Mutating an antibody Fv against a bacterial GIY-YIG nuclease family protein

The target, a bacterial GIY-YIG nuclease family protein: MSTQVKIGDRTFSCVKLSEANFKDIAAVYVILCVEKGGSWTVLDVGQSGEVGTRINSHDRQSCWESNCTNKNIWVCVYPMPSSQYSKDDRTQFESFLRKKYNPPCGER

The starting antibody Fv: VH: EVQLVESGGGLVQPGGSLRLSCATSGYTYRLNSMHWVRQAPGKGLEWVASINLVYNEKNYNQRFKGRFTISLDKSKRTAYLQMNSLRAEDTAVYYCASRAKDGLEYWGQGTLVTVSS VL: DIQMTQSPSSLSASVGDRVTITCRASQSVILFDENMLHWYQQKPGKAPKVLISYASSLQSGVPSRFSGSGSGTDFTLTISSLQPEDFATYYCQHFGFSTYTFGQGTKVEIK

Predicted complex (target, then binder):
């Protein structure tokens, strides 16, 4: 079941990591640790031209789990299709979110 | 054992300003957010504003249209509500409240603000 | 903004009665697969006290005669056998990401 979440003044579509099945689209993604009651912290931010593949095989999942003790991890996606956005646009939005939230996972 | 104590209420004329304080003590580092909630005489509860303690994000009830500002001084463990352009309908008891993981778990005693000409 | 509507606005009841209070949200209050709805009790001259969190989770120290149910838009607070100390005003509250809306309250009075 998806939830709409405002992150960095944009609306993201979020699902549990265990239920994630994204198509391979160009997007910025945010990984959240969600506490009971909907409070969240940002574990990681990234971008990909193939977000479904990126999420399914992500190297940093062990970092996410070690920084989210309740294991309630959600994946949030903001589509930025190539017809409308460049990779530079995605990278700039990714960088803005990393500066704003200072995630413990993901180096660039 | 978290304790919240409001202060700064009183009588003020319409158009005036007032700053409320909420001093916190006890076990405050587990808190998620600080809130202001008001209650006009004989009326229900109305949420006013909050500040998220993780990302310092401030949120406001749109009904106040920028007249009220929440802030936090972490060194003094004190939240504030700056109220400007006060109107008679702002007359209420103002509570500070805090959330750790559930609903608003901790409440102060309230401070009365009376706006009257 | 989500509107929260309680019913009834007031009721009169006797000690021992079963009391039911409803709360309806103008749209679903589910975020992250969880009902973001809480119930509070307030006695005259006192600050509110949280009774039930997340629609159905009883807070520590709250008597088991209190229970909550419902999901999405429709919620119920039940007091299975009303006690003298339960005469109070009850509020439901939704909190989302940026707003924390209370219902208008339900006053439970002695008959």
């Amino acid at each position: 079941m998806s939830t709409q979440v405002k992150i960095g003044d944009r609306t993201f579509s979020c699902v549990k990591l265990s239920e994630a099945n994204f198509k391979d689209i160009a997007a910025v993604y945010v990984i959240l640790c969600v506490e009971k009651g909907g409070s969240w912290t940002v574990l990681d931010v990234g971008q990909s031209g193939e977000v479904g593949t990126r999420i399914n095989s992500h190297d940093r999942q062990s970092c996410w789990e070690s920084n989210c003790t309740n294991k309630n991890i959600w994946v949030c996606v903001y589509p930025m299709p190539s017809s409308q956005y460049s990779k530079d646009d995605r990278t700039q939005f990714e960088s803005f979110l990393r500066k704003k939230y200072n995630p413990p996972c993901g180096e660039r | 054992e978290v304790q919240l104590v409001e202060s700064g209420g009183g009588l003020v004329q319409p158009g005036g300003s007032l700053r409320l304080s909420c001093a916190t003590s006890g076990y405050t580092y587990r808190l998620n957010s600080m809130h202001w909630v008001r209650q006009a005489p004989g009326k229900g509860l109305e949420w006013v504003a909050s500040i998220n303690l993780v990302y310092n994000e401030k949120n406001y009830n749109q009904r106040f249209k920028g007249r009220f500002t929440i802030s936090l001084d972490k060194s003094k463990r004190t939240a504030y509500l700056q109220m400007n352009s006060l109107r008679a309908e702002d007359t209420a008891v103002y509570y500070c409240a805090s959330r750790a993981k559930d609903g608003l778990e901790y409440w102060g005693q309230g401070t009365l603000v009376t706006v009257s000409s | 903004d989500i509107q929260m509507t309680q019913s009834p606005s007031s009721l009169s009841a006797s000690v021992g009665d079963r009391v039911t209070i409803t709360c309806r949200a103008s749209q679903s209050v589910i975020l992250f697969d969880e009902n973001m709805l809480h119930w509070y009790q307030q006695k005259p001259g006192k600050a509110p006290k949280v009774l039930i969190s997340y629609a159905s989770s009883l807070q520590s120290g709250v008597p088991s005669r209190f229970s909550g149910s419902g999901s999405g838009t429709d919620f119920t607070l039940t007091i299975s056998s009303l006690q003298p100390e339960d005469f109070a005003t009850y509020y439901c509250q939704h909190f989302g990401f940026s707003t924390y809306t209370f219902g208008q309250g339900t006053k439970v009075e002695i008959k």

Residues are numbered sequentially along each chain, not by an antibody scheme. Every structure and binding effect described here was predicted by computation, and none was measured.

The site centred on the target's Lys36–Gly37 loop and the neighbouring strands. Light-chain Phe32 lay against target Val5, Leu32, Val34, Gly38, Trp40 and Trp74, with light-chain Asp33 and Phe97 nearby. Light-chain Glu34, Met36 and Tyr54 gathered around the loop. Heavy-chain Asn32 and Arg99 hydrogen-bonded to target Ser39, and heavy-chain Tyr55 rested on target Trp40, Thr41 and Tyr101. Each mutant was made from and compared with the best design so far, called the reference, which was initially the starting Fv.

Mutant 1. In the presence of heavy-chain E57D and light-chain M36Y, predicted binding was greatly diminished. Asp57 formed a salt bridge with target Lys100, where glutamate had made no steady contact. Tyr36 kept methionine's contact with target Gly37 and added packing and a hydrogen bond at the Gly38 backbone. However, heavy-chain Arg99 and light-chain Phe32 and Glu34 lost contacts around the loop, suggesting that the bulky ring displaced its neighbours.

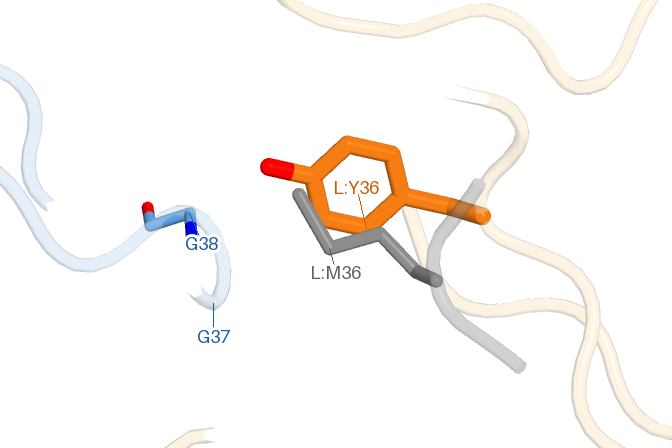
Light-chain M36Y beside target Gly37 and Gly38, with the old side chain gray, the new one orange and the target's residues blue. These views use one predicted model apiece and draw its polar contacts as dashes; the text follows the consensus of the predictions, so the two can differ.

Mutant 2. In this binder, light-chain F32Y reduced predicted binding. Phenylalanine had occupied the hydrophobic patch around target Trp40 and Trp74, whereas the mutant docked differently, with Tyr32 against target Thr91 and Arg108. The original patch probably accommodated a polar hydroxyl poorly.

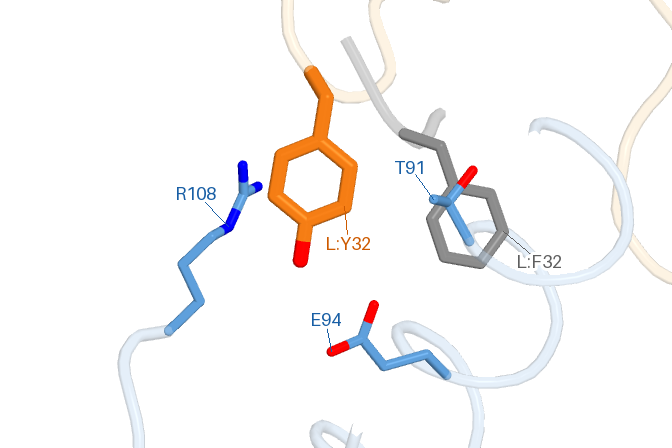
Light-chain F32Y with target Thr91, Glu94 and Arg108, the reference superimposed on the mutant.

Mutant 3. For the light-chain M36Y and F97I variant, the interface was predicted to bind far worse. Met36 had touched target Gly37, and Phe97 had covered target Thr3, Val5 and Trp40. The mutant could not be placed reliably on the target, so there were no new contacts by which to divide the blame.

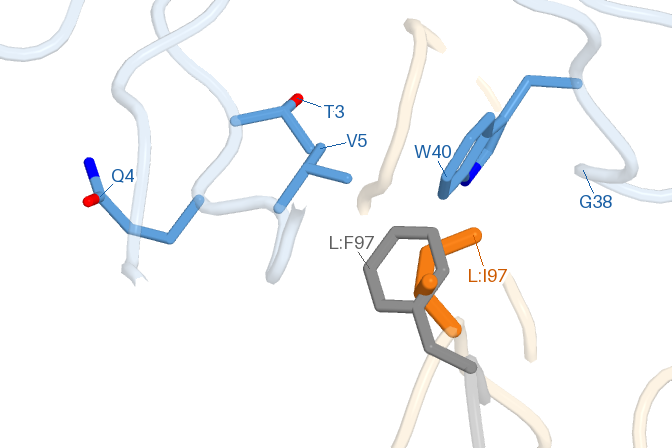
Light-chain F97I with target Thr3, Gln4, Val5, Gly38 and Trp40.

Mutant 4. With heavy-chain Y55V and light-chain F97T present, modelled binding fell sharply, and no dependable complex emerged. Besides its ring contacts, Tyr55 had hydrogen-bonded to the backbone of target Val42. Both mutations replaced rings that touched target Trp40 with short, branched side chains, which may have left too little surface for packing.

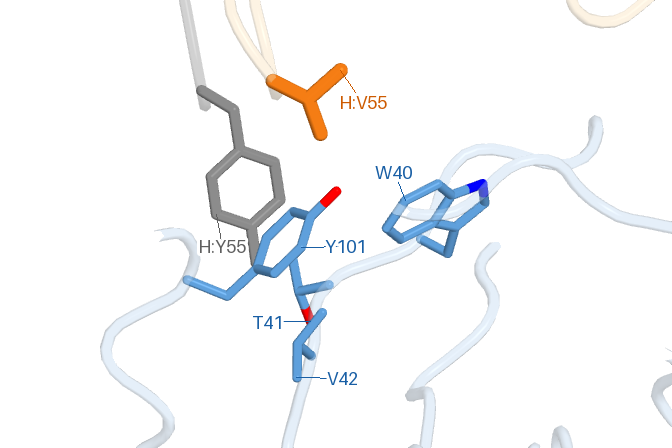
Heavy-chain Y55V with target Trp40, Thr41, Val42 and Tyr101.

Mutant 5. Light-chain F32N and D33T together reduced computed binding. Asn32 traded phenylalanine's broad hydrophobic packing for contact with target Asn72 and hydrogen bonds to Trp74 and the Val34 backbone. Thr33 lost aspartate's salt bridge to target Lys16 and found no lasting partner. The antibody shifted, losing hydrogen bonds to target Gly37 and Ser39, and the new polar contacts apparently did not compensate.

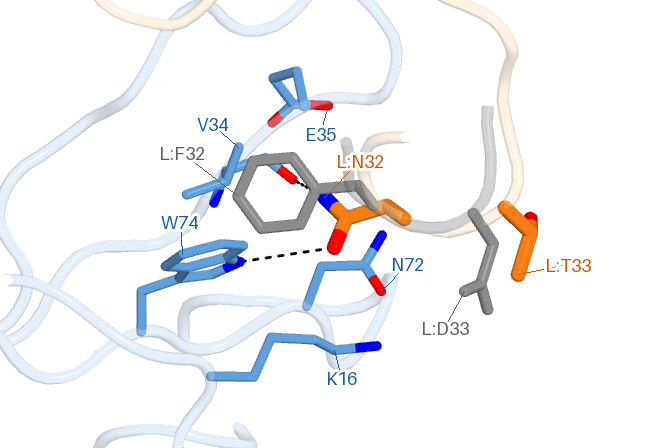
Light-chain F32N and D33T with target Lys16, Val34, Asn72 and Trp74, the reference superimposed on the mutant.

Mutant 6. For the variant with heavy-chain Y55L and light-chain Y54S, the predicted interface bound far worse, and its geometry was uncertain. The tyrosines had combined ring packing with hydrogen bonds to the target backbone, Tyr55 at Val42 and Tyr54 at Gly37. Leucine lacks a hydroxyl and serine lacks reach, so presumably neither could do both jobs.

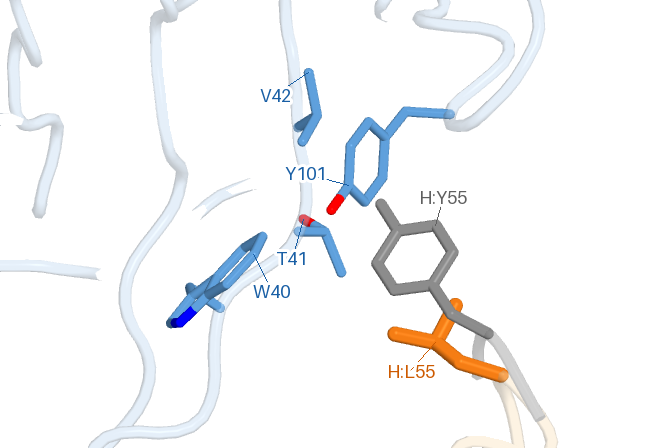
Heavy-chain Y55L with target Trp40, Thr41, Val42 and Tyr101.

Mutant 7. In the presence of heavy-chain N32K and light-chain L31N, predicted binding was enhanced, and this mutant became the reference. Lys32 exchanged asparagine's hydrogen bond to target Ser39 for a salt bridge with target Glu35, a natural partner for a long, positive side chain. Asn31 settled against target Thr3, which leucine had only grazed. Either mutation, or both, could have supplied the gain.

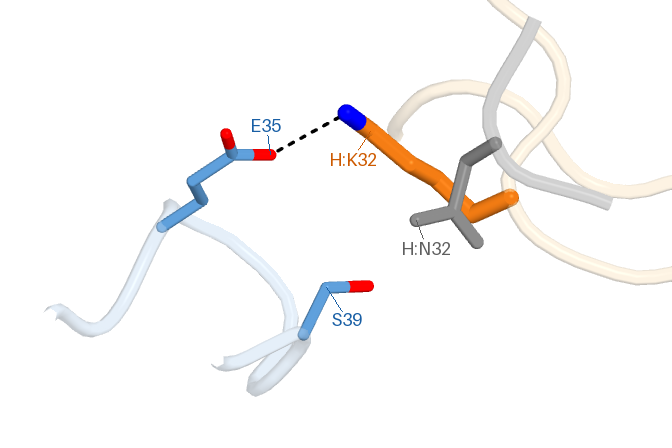
Heavy-chain N32K with target Glu35 and Ser39.

Mutant 8. In this binder, light-chain N31L, F32Y and F97I greatly reduced expected binding. In the reference, Asn31 had met target Thr3, Phe32 the hydrophobic patch, and Phe97 target Gln4 and Val5. The mutant gave no trustworthy arrangement to inspect. F32Y was a plausible contributor, having already been unfavorable alone.

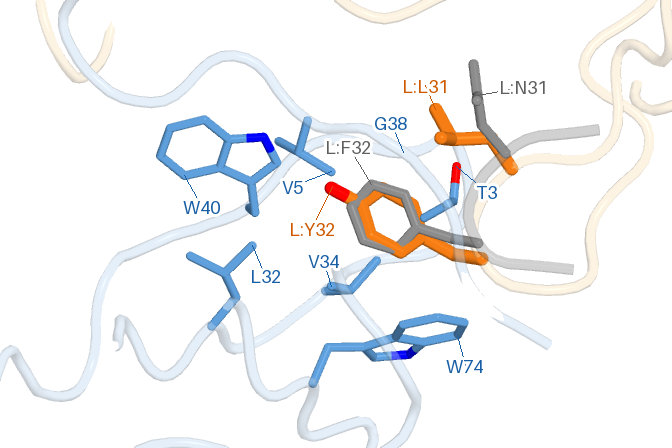
Light-chain F32Y and N31L with target Thr3, Val5, Leu32, Val34, Trp40 and Trp74.

Mutant 9. For the heavy-chain K32L and R99Q variant, the interface was predicted to bind about the same, and the reference was retained. Leu32 lost the salt bridge to target Glu35, and Gln99 lost arginine's hydrogen bonds to target Gly37 and Ser39. Light-chain Glu34 also let go of target Lys36 and Gly37. The contacts did not explain why these losses cost so little.

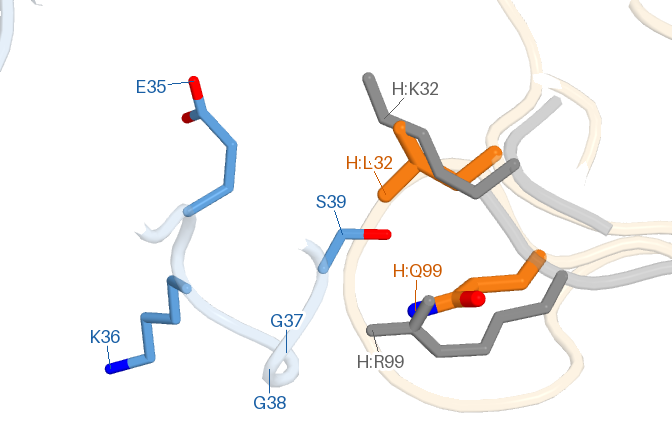
Heavy-chain R99Q and K32L with target Glu35 through Ser39.

Mutant 10. With heavy-chain Y55F and R99I present, computed binding was much diminished, and the antibody had no well-defined position. Phe55 kept the ring but lacked the hydroxyl for bonding to target Val42, while Ile99 could not reproduce arginine's hydrogen bonds. Because mutant 9 had tolerated losing arginine, suspicion fell on the missing hydroxyl, although isoleucine may have carried its own penalty.

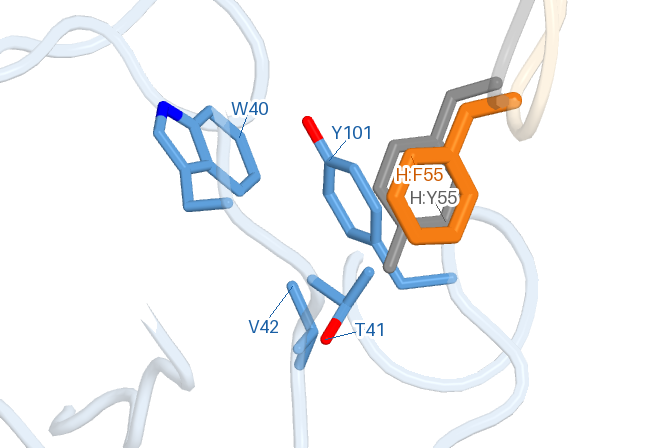
Heavy-chain Y55F with target Trp40, Thr41, Val42 and Tyr101.

Mutant 11. Heavy-chain R99Q with light-chain N31K and D33G reduced predicted binding. Gln99 only brushed target Gly37 and Ser39, and light-chain Glu34 lost its loop contacts, much as in mutant 9. Lys31 still touched target Thr3, but Gly33 gave up aspartate's salt bridge to target Lys16 and most of its contact with Trp74. That loss, or glycine's flexibility next to light-chain Phe32, may have made the difference.

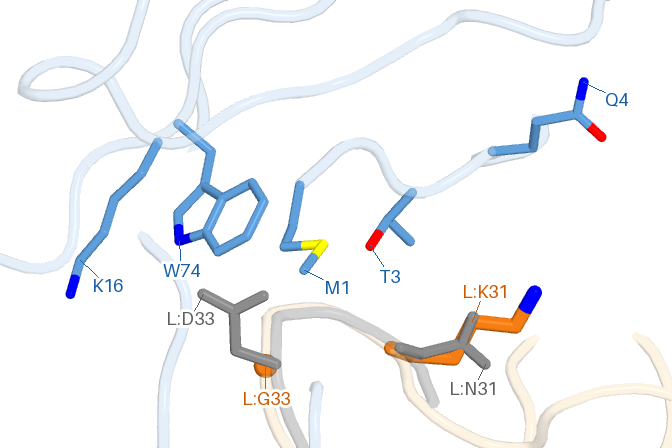
Light-chain D33G and N31K with target Met1, Thr3, Gln4, Lys16 and Trp74.

Mutant 12. For the light-chain F97I variant, the modelled interface bound better, and the mutation was carried forward. Ile97 kept phenylalanine's contact with target Val5 but not with Gln4, while heavy-chain Arg99 gained a hydrogen bond to the target's Lys36 backbone and packing against Gly37. The smaller hydrophobic side chain perhaps let the antibody sit more snugly. Mutants 3 and 8 had contained this same mutation, showing how a combination could hide a useful change.

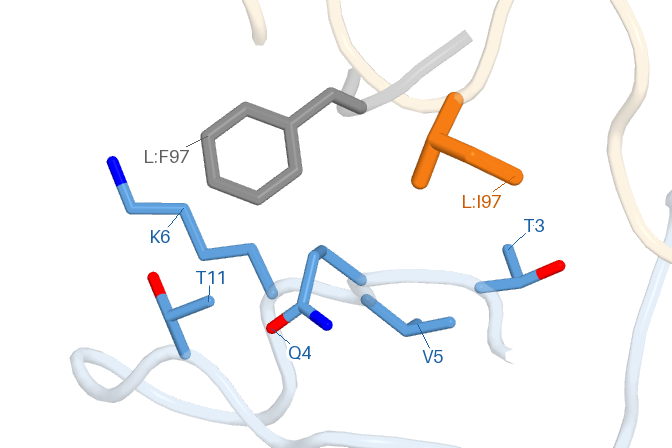
Light-chain F97I with target Thr3, Gln4, Val5, Lys6 and Thr11.

Mutant 13. In the presence of light-chain M36Y and F95Y, predicted binding was diminished. Tyr36 again reached beyond target Gly37 to bond with the Gly38 backbone, and Tyr95 skimmed Gly37, where phenylalanine had made no stable contact. Despite some added packing elsewhere, heavy-chain Arg99 lost its newly gained contacts, and light-chain Phe32 lost target Leu32. As in mutant 1, crowding at the loop was a plausible cause.

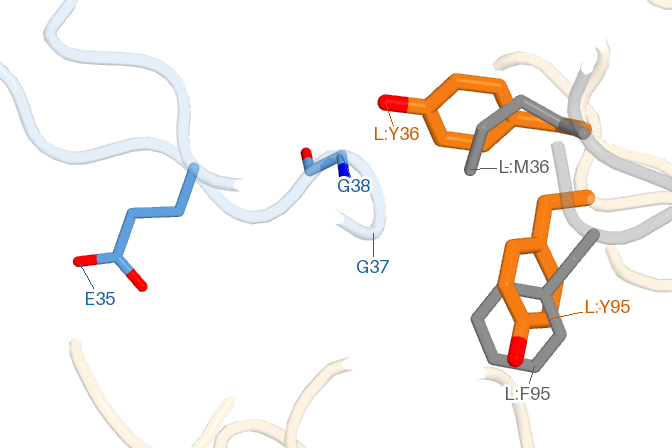
Light-chain M36Y and F95Y with target Glu35, Gly37 and Gly38.

Mutant 14. In this binder, heavy-chain Y55F and light-chain Y54H sharply reduced modelled binding. The antibody docked differently, with Phe55 against target Phe93 and Phe96, and His54 touching target Lys87 and hydrogen-bonding to Asp88. The tyrosines' bonds to the target backbone at Val42 and Gly37 were gone, suggesting that aromatic character alone could not hold the original site.

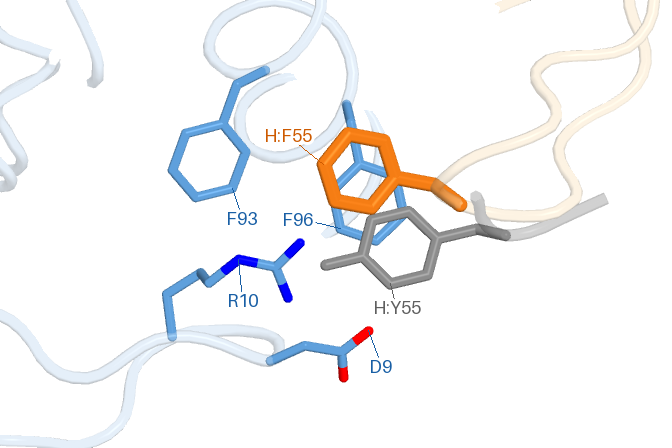
Heavy-chain Y55F with target Asp9, Arg10, Phe93 and Phe96, the reference superimposed on the mutant.

Mutant 15. For the heavy-chain V54K, E57D and R99N variant, the interface was predicted to bind better, and all three mutations entered the reference. Lys54 lay against target Thr41, which valine had scarcely reached. Asp57 kept the packing and hydrogen bond that glutamate by then made with target Tyr101, and added a salt bridge to Lys100. Asn99 gave up all of arginine's contacts. The gains seemingly outweighed that loss, though no mutation could be credited individually.

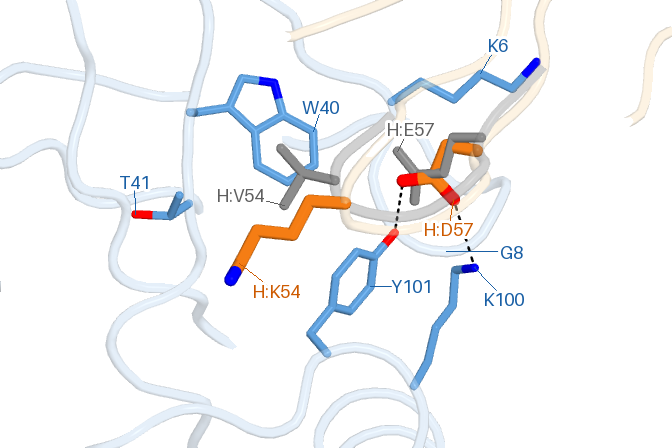
Heavy-chain E57D and V54K with target Trp40, Thr41, Lys100 and Tyr101.

Mutant 16. With heavy-chain K58P and light-chain F32Y and I97L present, computed binding was greatly diminished. Tyr32 stayed at the hydrophobic patch but lost target Leu32 and Trp40, and light-chain Glu34 lost its salt bridge to target Lys36. Pro58, like lysine, hardly met target Lys6, and Leu97 retained target Thr3 and Val5. The contacts again pointed to the added hydroxyl, although proline could also have strained the antibody's backbone.

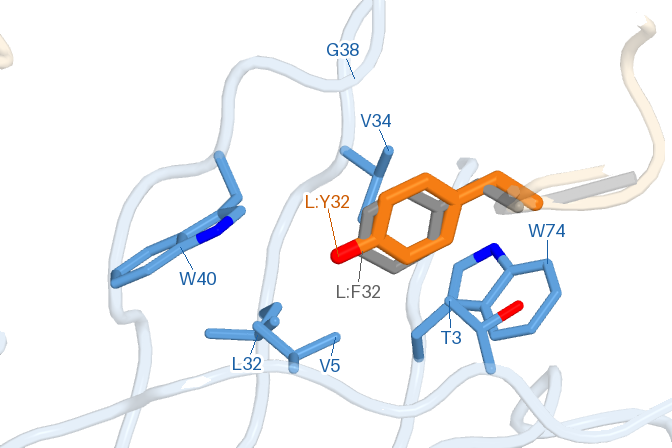
Light-chain F32Y with target Thr3, Val5, Leu32, Val34, Trp40 and Trp74.

Mutant 17. In this binder, light-chain N31L reduced predicted binding, so asparagine stayed. Both side chains rested against target Thr3, leaving the difference unexplained by contacts. This reversal did isolate one mutation from mutant 7, showing that Asn31 was preferred to leucine in this background.

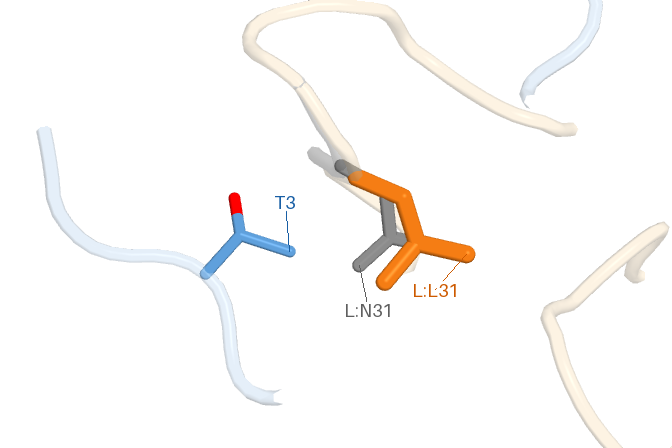
Light-chain N31L with target Thr3.

The best design was mutant 15, which had a confidently modelled interface and was predicted to bind far better than the starting Fv. It carried heavy-chain N32K, V54K, E57D and R99N, with light-chain L31N and F97I.

Its sequence: VH: EVQLVESGGGLVQPGGSLRLSCATSGYTYRLKSMHWVRQAPGKGLEWVASINLKYNDKNYNQRFKGRFTISLDKSKRTAYLQMNSLRAEDTAVYYCASNAKDGLEYWGQGTLVTVSS VL: DIQMTQSPSSLSASVGDRVTITCRASQSVINFDENMLHWYQQKPGKAPKVLISYASSLQSGVPSRFSGSGSGTDFTLTISSLQPEDFATYYCQHFGISTYTFGQGTKVEIK

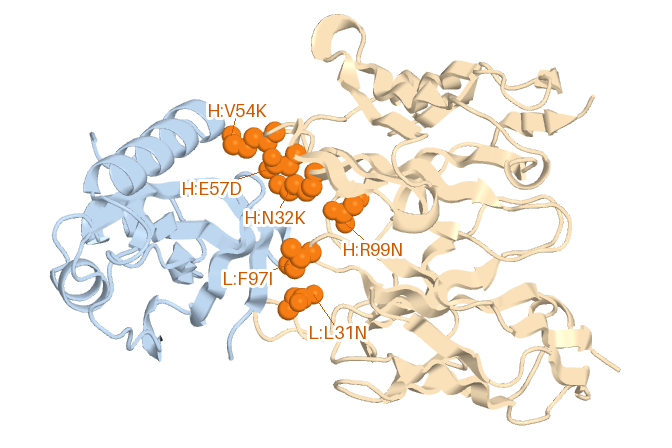
The whole final complex, with the target pale blue, the binder pale orange and the side chains that differ from the start as orange spheres.

Against this target, the predictions favored an aromatic core. Light-chain position 32 was best served by phenylalanine, lying on the hydrophobic patch around target Trp40 and Trp74. Tyrosines were favored at heavy-chain 55 and light-chain 54, where they both packed and bonded to the target backbone, although neither was replaced alone. Near target Thr3 and Val5, the preferred light-chain residues were a small, polar asparagine at 31 and a compact, hydrophobic isoleucine at 97.

Around that core, the favored design paired charges: heavy-chain Lys32 with target Glu35, heavy-chain Asp57 with target Lys100, and light-chain Glu34 with target Lys36. None of these pairs was shown to be essential, and heavy-chain Arg99 was replaceable despite its hydrogen bonds. The predictions argued against tyrosine at light-chain 32. They also disfavored combinations that put asparagine there, replaced light-chain Asp33, removed the core tyrosines, or set a bulky tyrosine at light-chain 36 against target Gly37 and Gly38.